The target was Immunity protein 8 from Pseudomonas.

Target sequence: MNAKLKRVHSPDIYNLENHHPECSDDFSFLLQAMIGPADEDGEESFDIEVCTPKWIEKKLGLDEVLVGMHYIIVREYNYQKIIHTIEKFLLSCSGANWNEVSKKVSRLGLWEFESYEDGGHE

Starting minibinder sequence: RRFLYTAEEALRKARNHHKLQVELGGMSVEEAAELSRALLRRKGVYSPEVEEELRAIAREEEEGRRRRAQ

Predicted starting complex, target first:
């Protein structure tokens, strides 16, 4: 079973394909990658933060630490490069069933049904 | 158009989750139902009425699993 990128969207950006950030080298946005089995209908959401090195530097403070999971780091906004990067990652996400495939995909993006382990708050 | 999750949207996502993770995956019906409840709570749309719909989805998946095993 193989993964396929079915579509992408963002709560921050109406039209990802035609987007032009105000600052070409300093931005961040949420990309929701809708990914499902290549040969079946259906998809699940995997959240990815697309951002630039300058944005990350501003997010870091003195003595702060960022755990860099589920980021796509770019020098500038390029829709086709982002899509191609995701699609290339999915080539390594094959498995026996969707549970196995989706666990591999979850290394790229935060799965929408991910369990939170944050100490008794639900 | 982007929407905040409604109860109906969240239940549609739960049905897709069960199809993908239970029918096409190796996840148990019980585990899939717990993750669906957690999603609905995070989205602020969990209620007794929604819980009944989640139980119906899980029951439907369990019945389908038994038929496939016969």
């Amino acid at each position: 079973m193989n993964a396929k990128l079915k579509r992408v969207h963002s709560p921050d950006i109406y039209n990802l394909e035609n987007h032009h950030p105000e600052c070409s080298d300093d931005f961040s946005f949420l990309l929701q990658a809708m990914i499902g089995p290549a040969d079946e209908d259906g998809e699940e959401s995997f959240d990815i933060e697309v951002c630039t090195p300058k944005w990350i530097e501003k997010k870091l403070g003195l003595d702060e630490v960022l755990v860099g999971m589920h980021y796509i780091i770019v020098r500038e906004y390029n829709y086709q490069k982002i899509i191609h990067t995701i699609e290339k990652f999915l080539l390594s996400c094959s498995g026996a069933n969707w549970n196995e495939v989706s666990k591999k995909v979850s290394r790229l993006g935060l799965w929408e049904f991910e369990s939170y382990e944050d100490g008794g708050h639900e | 158009r982007r929407f905040l999750y409604t109860a109906e949207e969240a239940l549609r996502k739960a049905r897709n989750h069960h199809k993908l993770q239970v029918e096409l995956g190796g996840m148990s019906v019980e585990e899939a139902a717990e993750l669906s409840r957690a999603l609905l709570r995070r989205k602020g749309v969990y209620s007794p009425e929604v819980e009944e719909e989640l139980r119906a989805i899980a029951r439907e998946e369990e019945e389908g699993r038994r038929r496939r095993a016969q």

All structures and binding effects here were computed, not measured, and may be mistaken.

The first step combined Lys13→Gly with Ser36→Met in the binder, and predicted affinity fell sharply. Lys13, on the first helix, had formed a salt bridge with target Glu112, while Ser36, on the second, only grazed target Phe113. The variant could not be placed reliably. Glycine removes the charge and tends to loosen helices, but the larger methionine may also have interfered. The starting design remained the reference, the best so far and the basis for the next variant.

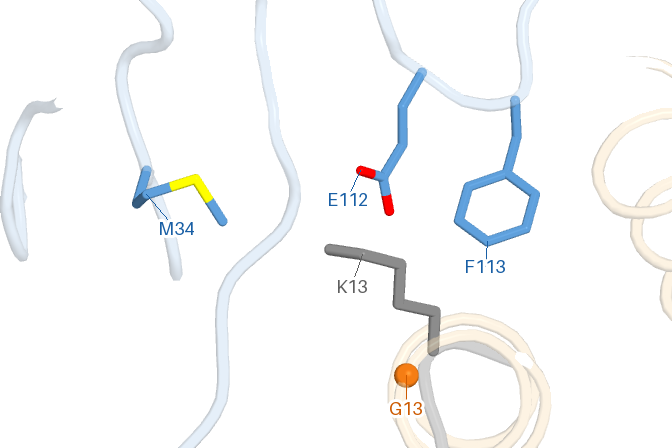
Lys13→Gly is overlaid on the reference pose, with the old side chain in gray, the new residue in orange and target Met34, Glu112 and Phe113 in blue. Only one of the repeated predictions is pictured each time, with dashes for its possible hydrogen bonds; the text counts only contacts that most of the models share.

Lys13→Asn with Gly25→Asn was computed to be strongly unfavorable, and no dependable binding pose emerged. Short, neutral asparagine could not reproduce the salt bridge to target Glu112. Binder Gly25 had lain close to target Asn97, Trp98 and Asn99, so adding a side chain there may also have caused crowding.

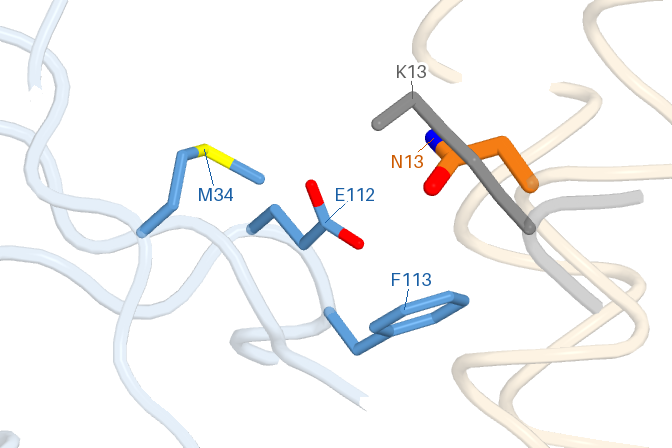
Lys13→Asn is overlaid on the reference pose near target Met34, Glu112 and Phe113.

With the single replacement Leu39→Phe, predicted affinity rose. Leucine on the second helix had rested against target Phe113, and phenylalanine reached both that ring and Glu112, suggesting that a broad aromatic face covered the patch better. Elsewhere, binder Arg42 gained a hydrogen bond to the backbone of target Glu114, and binder Lys19 lost one to that of target Asp41. This variant became the reference.

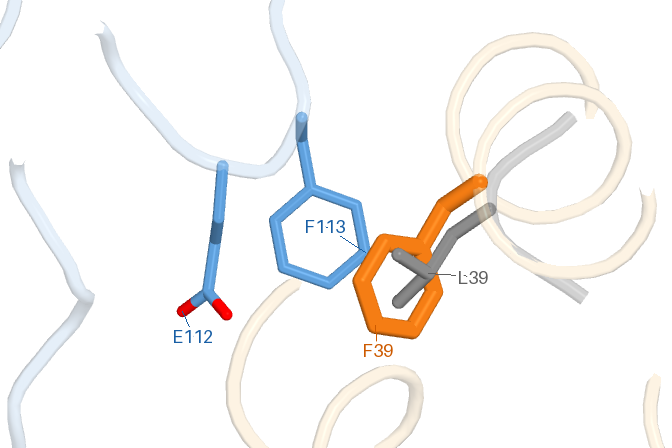
Leu39→Phe is shown with target Glu112 and Phe113.

Pairing His17→Val with Arg42→His brought a large fall in predicted affinity. His17, on the first helix, had hydrogen-bonded to target Glu44 and lain against Trp111 and Phe113. Arg42, on the second, had bonded to the target backbone at Glu112 and Glu114. Valine has no polar group in its side chain and histidine lacks arginine's reach, so either could have been responsible, but there was no trustworthy pose to examine.

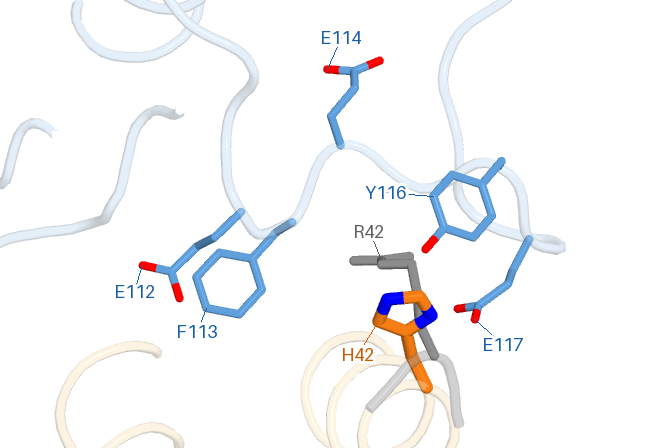
Arg42→His is shown with target Glu112, Phe113, Glu114, Tyr116 and Glu117.

Leu35→Asp was computed to be unfavorable. This second-helix leucine had packed against target Trp111 and Ser115, whereas aspartate only brushed Trp111 and Phe113. The replacement probably cost nonpolar contact while bringing a negative charge toward an already acidic loop. New contacts from binder Tyr5 to target Glu112 and binder Lys13 to target Ser45 did not compensate.

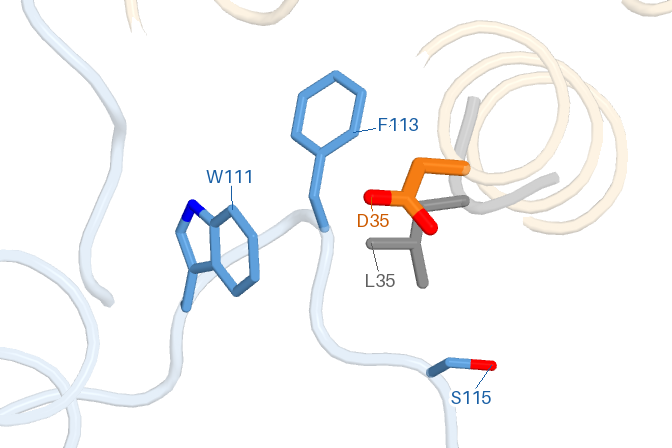
Leu35→Asp appears beside target Trp111, Phe113 and Ser115.

The next step joined Gln21→Leu to the reversal Phe39→Leu, and predicted affinity dropped steeply, leaving the pose uncertain. From the first helix, Gln21 had hydrogen-bonded to target Glu44, Asn99 and Ser102 while nestling against Trp98 and Trp111. Leucine's side chain cannot make those bonds. Since the starting design had held a pose with Leu39, losing glutamine probably added to the cost of giving up the ring.

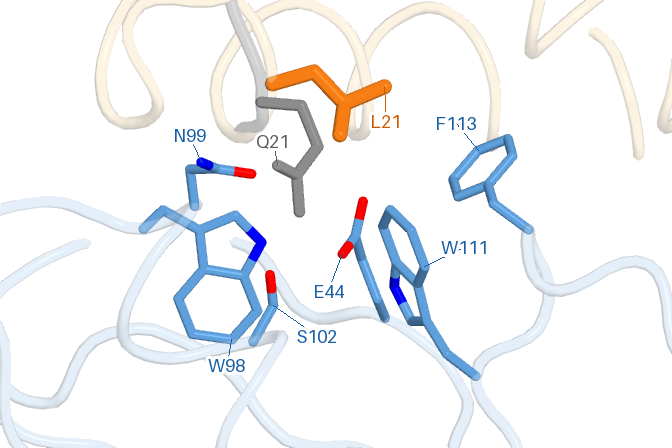
Gln21→Leu is shown among target Glu44, Trp98, Asn99, Ser102 and Trp111.

Together, Arg1→Ile and Phe39→Lys were computed to be highly unfavorable. At the binder's N-terminus, Arg1 had made a salt bridge with target Glu49 and a backbone hydrogen bond to Glu122. Isoleucine found no lasting partner, and binder Phe3 came away from target Pro11. Lys39 still touched target Phe113 and even formed a salt bridge with Glu112, so a new charge pair was no guarantee of a net gain.

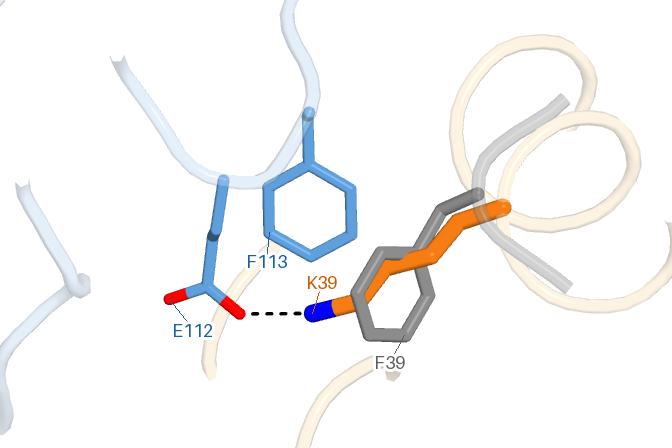
Phe39→Lys appears with target Glu112 and Phe113.

Lys13→Leu with Leu24→Val lowered predicted affinity greatly. Leu13 leaned on target Phe113 but gave up the salt bridge to Glu112. Farther along the first helix, Leu24 had touched target Glu40 and shared a backbone-to-backbone hydrogen bond with Trp98. Valine contacted target Met1 and Trp98 without that bond, perhaps because branching close to the backbone shifted the helix end. Either loss could explain the result.

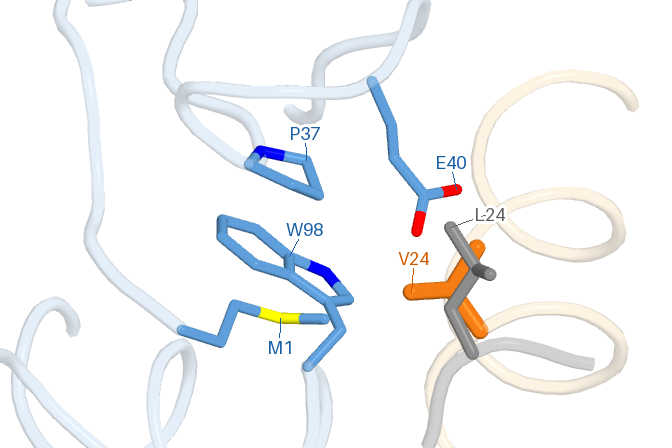
Leu24→Val is shown with target Met1, Pro37, Glu40 and Trp98.

When Gln21→Phe accompanied Gly26→Asn, predicted affinity fell a long way. Phenylalanine kept glutamine's neighbors but lost its hydrogen bonds to target Glu44, Asn99 and Ser102, which suggested that filling this site was not enough without satisfying its polar groups. Binder Leu35 also lost its packing against target Trp111. In the binder's connecting loop, Asn26 bonded to target Asn99 where glycine had made no stable contact, but this did not rescue the pair.

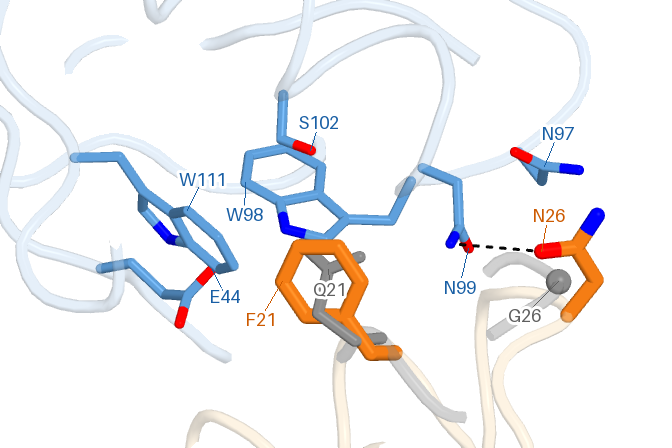
Gln21→Phe and Gly26→Asn are shown among target Glu44, Asn97, Trp98, Asn99, Ser102 and Trp111.

Ala14→Val plus Leu35→Arg was computed to be favorable. On the first helix, valine settled against target Phe113, which alanine had scarcely reached. Arg35 preserved contact with target Trp111 and added a hydrogen bond to the backbone of Phe113, plausibly because arginine has both a long nonpolar stem and a positive tip. Binder Arg2 also gained salt bridges to target Asp12 and Glu49 and contact with Leu30. Neither replacement was tested alone, and both entered the reference.

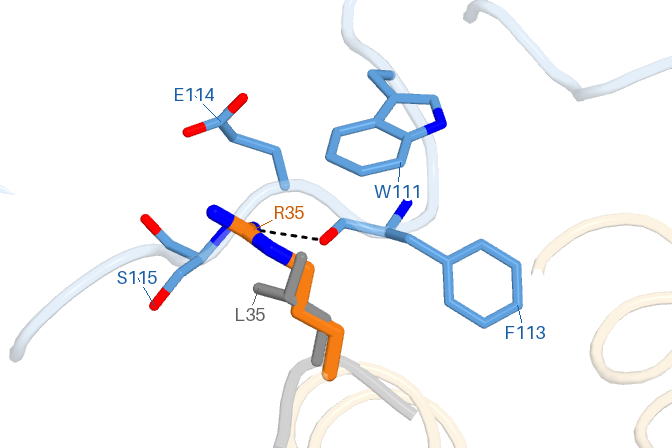
Leu35→Arg appears beside target Trp111, Phe113, Glu114 and Ser115.

Lys43→His left predicted affinity essentially unchanged. The second-helix lysine had formed a salt bridge with target Glu112, which histidine only skimmed, and binder Phe3 lost contact with target Ser10. The bridge apparently contributed little, perhaps because binder Lys13 already paired with the same glutamate. The reference kept Lys43.

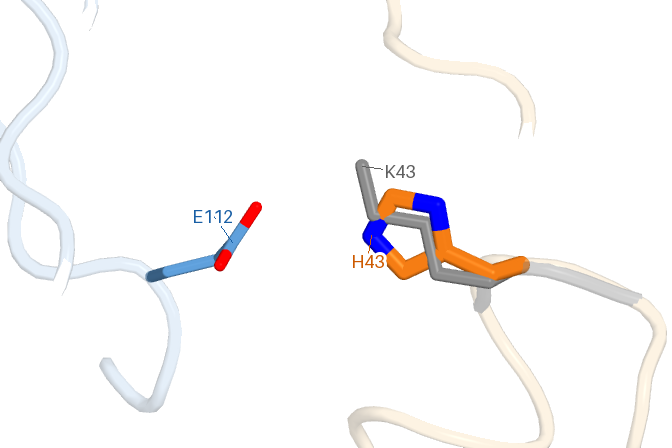
Lys43→His is shown with target Glu112.

After Tyr5→Phe, predicted affinity fell. Tyr5, in the binder's N-terminal loop, had hydrogen-bonded to target Gln32 and Glu112 and packed against the latter. Phenylalanine, lacking only the hydroxyl, held no persistent contact, and binder Arg2 lost its hold on target Asp12, Leu30 and Glu49. The hydroxyl therefore seemed to help position the surrounding loop.

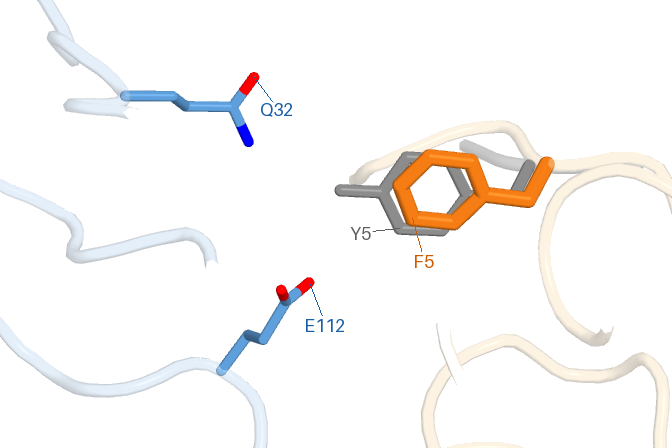
Tyr5→Phe appears with target Gln32 and Glu112.

A step combining Arg35→Glu and Lys43→Met was computed to be very unfavorable. Glu35 hardly reached target Trp111 and Phe113 and lost the bond to the backbone, while Met43 gave up the bridge to target Glu112. Binder Arg2 again lost its partners. Because the bridge from position 43 had seemed dispensable, charge reversal at 35 was the likelier cause, consistent with the earlier aspartate result.

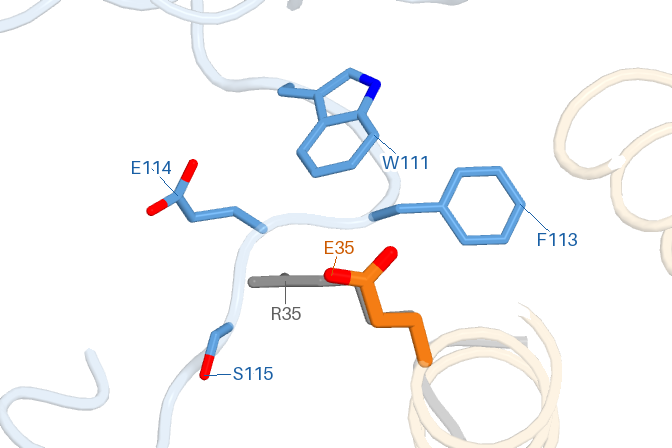
Arg35→Glu is shown beside target Trp111, Phe113, Glu114 and Ser115.

Arg12→Tyr with Lys43→His raised predicted affinity. Arg12, on the first helix, had had no regular partner, whereas tyrosine both packed against and hydrogen-bonded to target Glu43. Binder Asn16 also engaged that glutamate and its backbone, although binder His17 lost its bond to target Glu44 and binder Phe3 its contact with target Ser10. His43 again only grazed target Glu112. As it had been neutral alone, the gain probably came from Tyr12. Both replacements were carried forward.

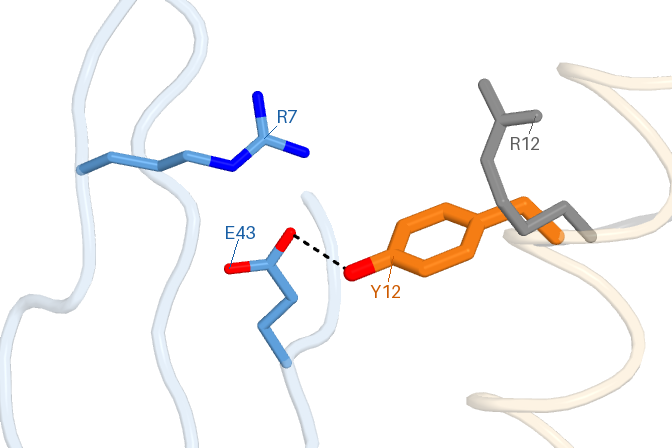
Arg12→Tyr appears with target Arg7 and Glu43.

With Phe3→Asn and Leu20→Thr, predicted affinity fell heavily. Phe3, in the N-terminal loop, had covered target His9, Pro11, Leu30 and Gln32, and asparagine held none of them. On the first helix, Thr20 lost leucine's contact with target Pro37 but hydrogen-bonded to Glu44, as did binder His17. Binder Tyr12 also let go of target Glu43, and binder Lys13 lost its bond to target Gln32. The new polar contacts apparently could not make up for two larger hydrophobic side chains.

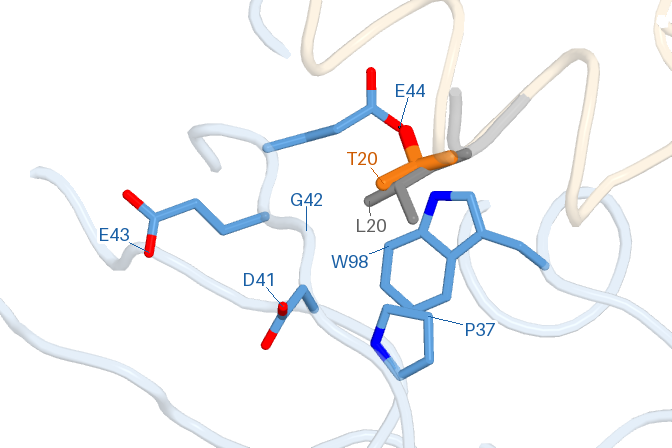
Leu20→Thr is shown among target Pro37, Asp41, Gly42, Glu43, Glu44 and Trp98.

Lys13→Tyr alongside Val14→Met was computed to be strongly unfavorable. In the reference, Lys13 had bonded to target Gln32 and Ser45, paired with Glu112 and lain against Phe113, which binder Val14 also touched. The bulkier pair lacked the charge and may have overfilled this space, though the pose was too uncertain to tell.

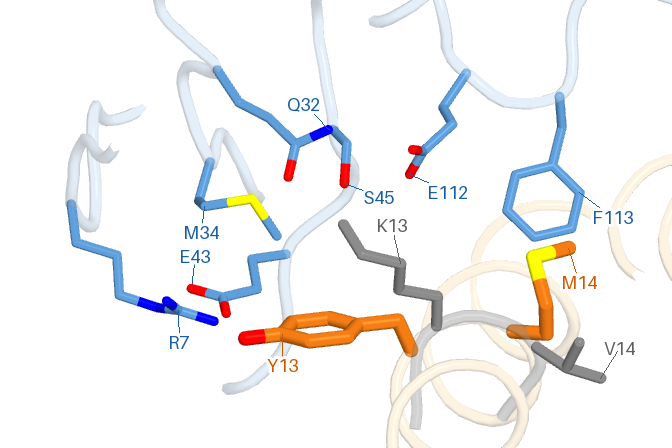
Lys13→Tyr and Val14→Met are overlaid on the reference pose near target Gln32, Met34, Ser45, Glu112 and Phe113.

The best design overall carried Arg12→Tyr, Ala14→Val, Leu35→Arg, Leu39→Phe and Lys43→His. Its predicted affinity was far above that of the start, and its interface was modelled with confidence.

Final sequence: RRFLYTAEEALYKVRNHHKLQVELGGMSVEEAAERSRAFLRRHGVYSPEVEEELRAIAREEEEGRRRRAQ

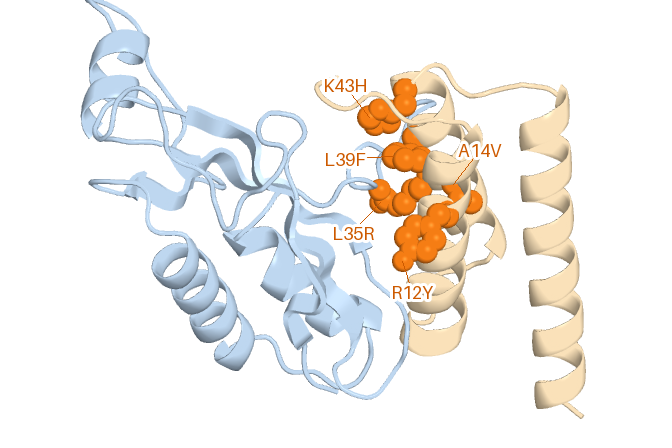
The whole final complex shows the target in pale blue and the binder in pale orange, with side chains that differ from the start as orange spheres.

The predictions favored a binder that covered target Trp111 and Phe113 while complementing the acidic residues around them. That meant an aromatic ring at binder position 39, a small hydrophobic residue at 14, histidine at 17, and long, positive side chains at 13, 35 and 42. Elsewhere on the binder, they favored tyrosines able to hydrogen-bond at 5 and 12, glutamine at 21 for the polar site beside target Trp98, and hydrophobic packing from Phe3, Leu20 and Leu24. The evidence was clearest at 5, 12, 35 and 39, since the other preferences rested on paired replacements, and position 43 tolerated histidine in place of lysine. The predictions argued against an acidic residue at 35, removing the hydroxyl at 5, and trading the polar interactions of Lys13 or Gln21 for bulk alone.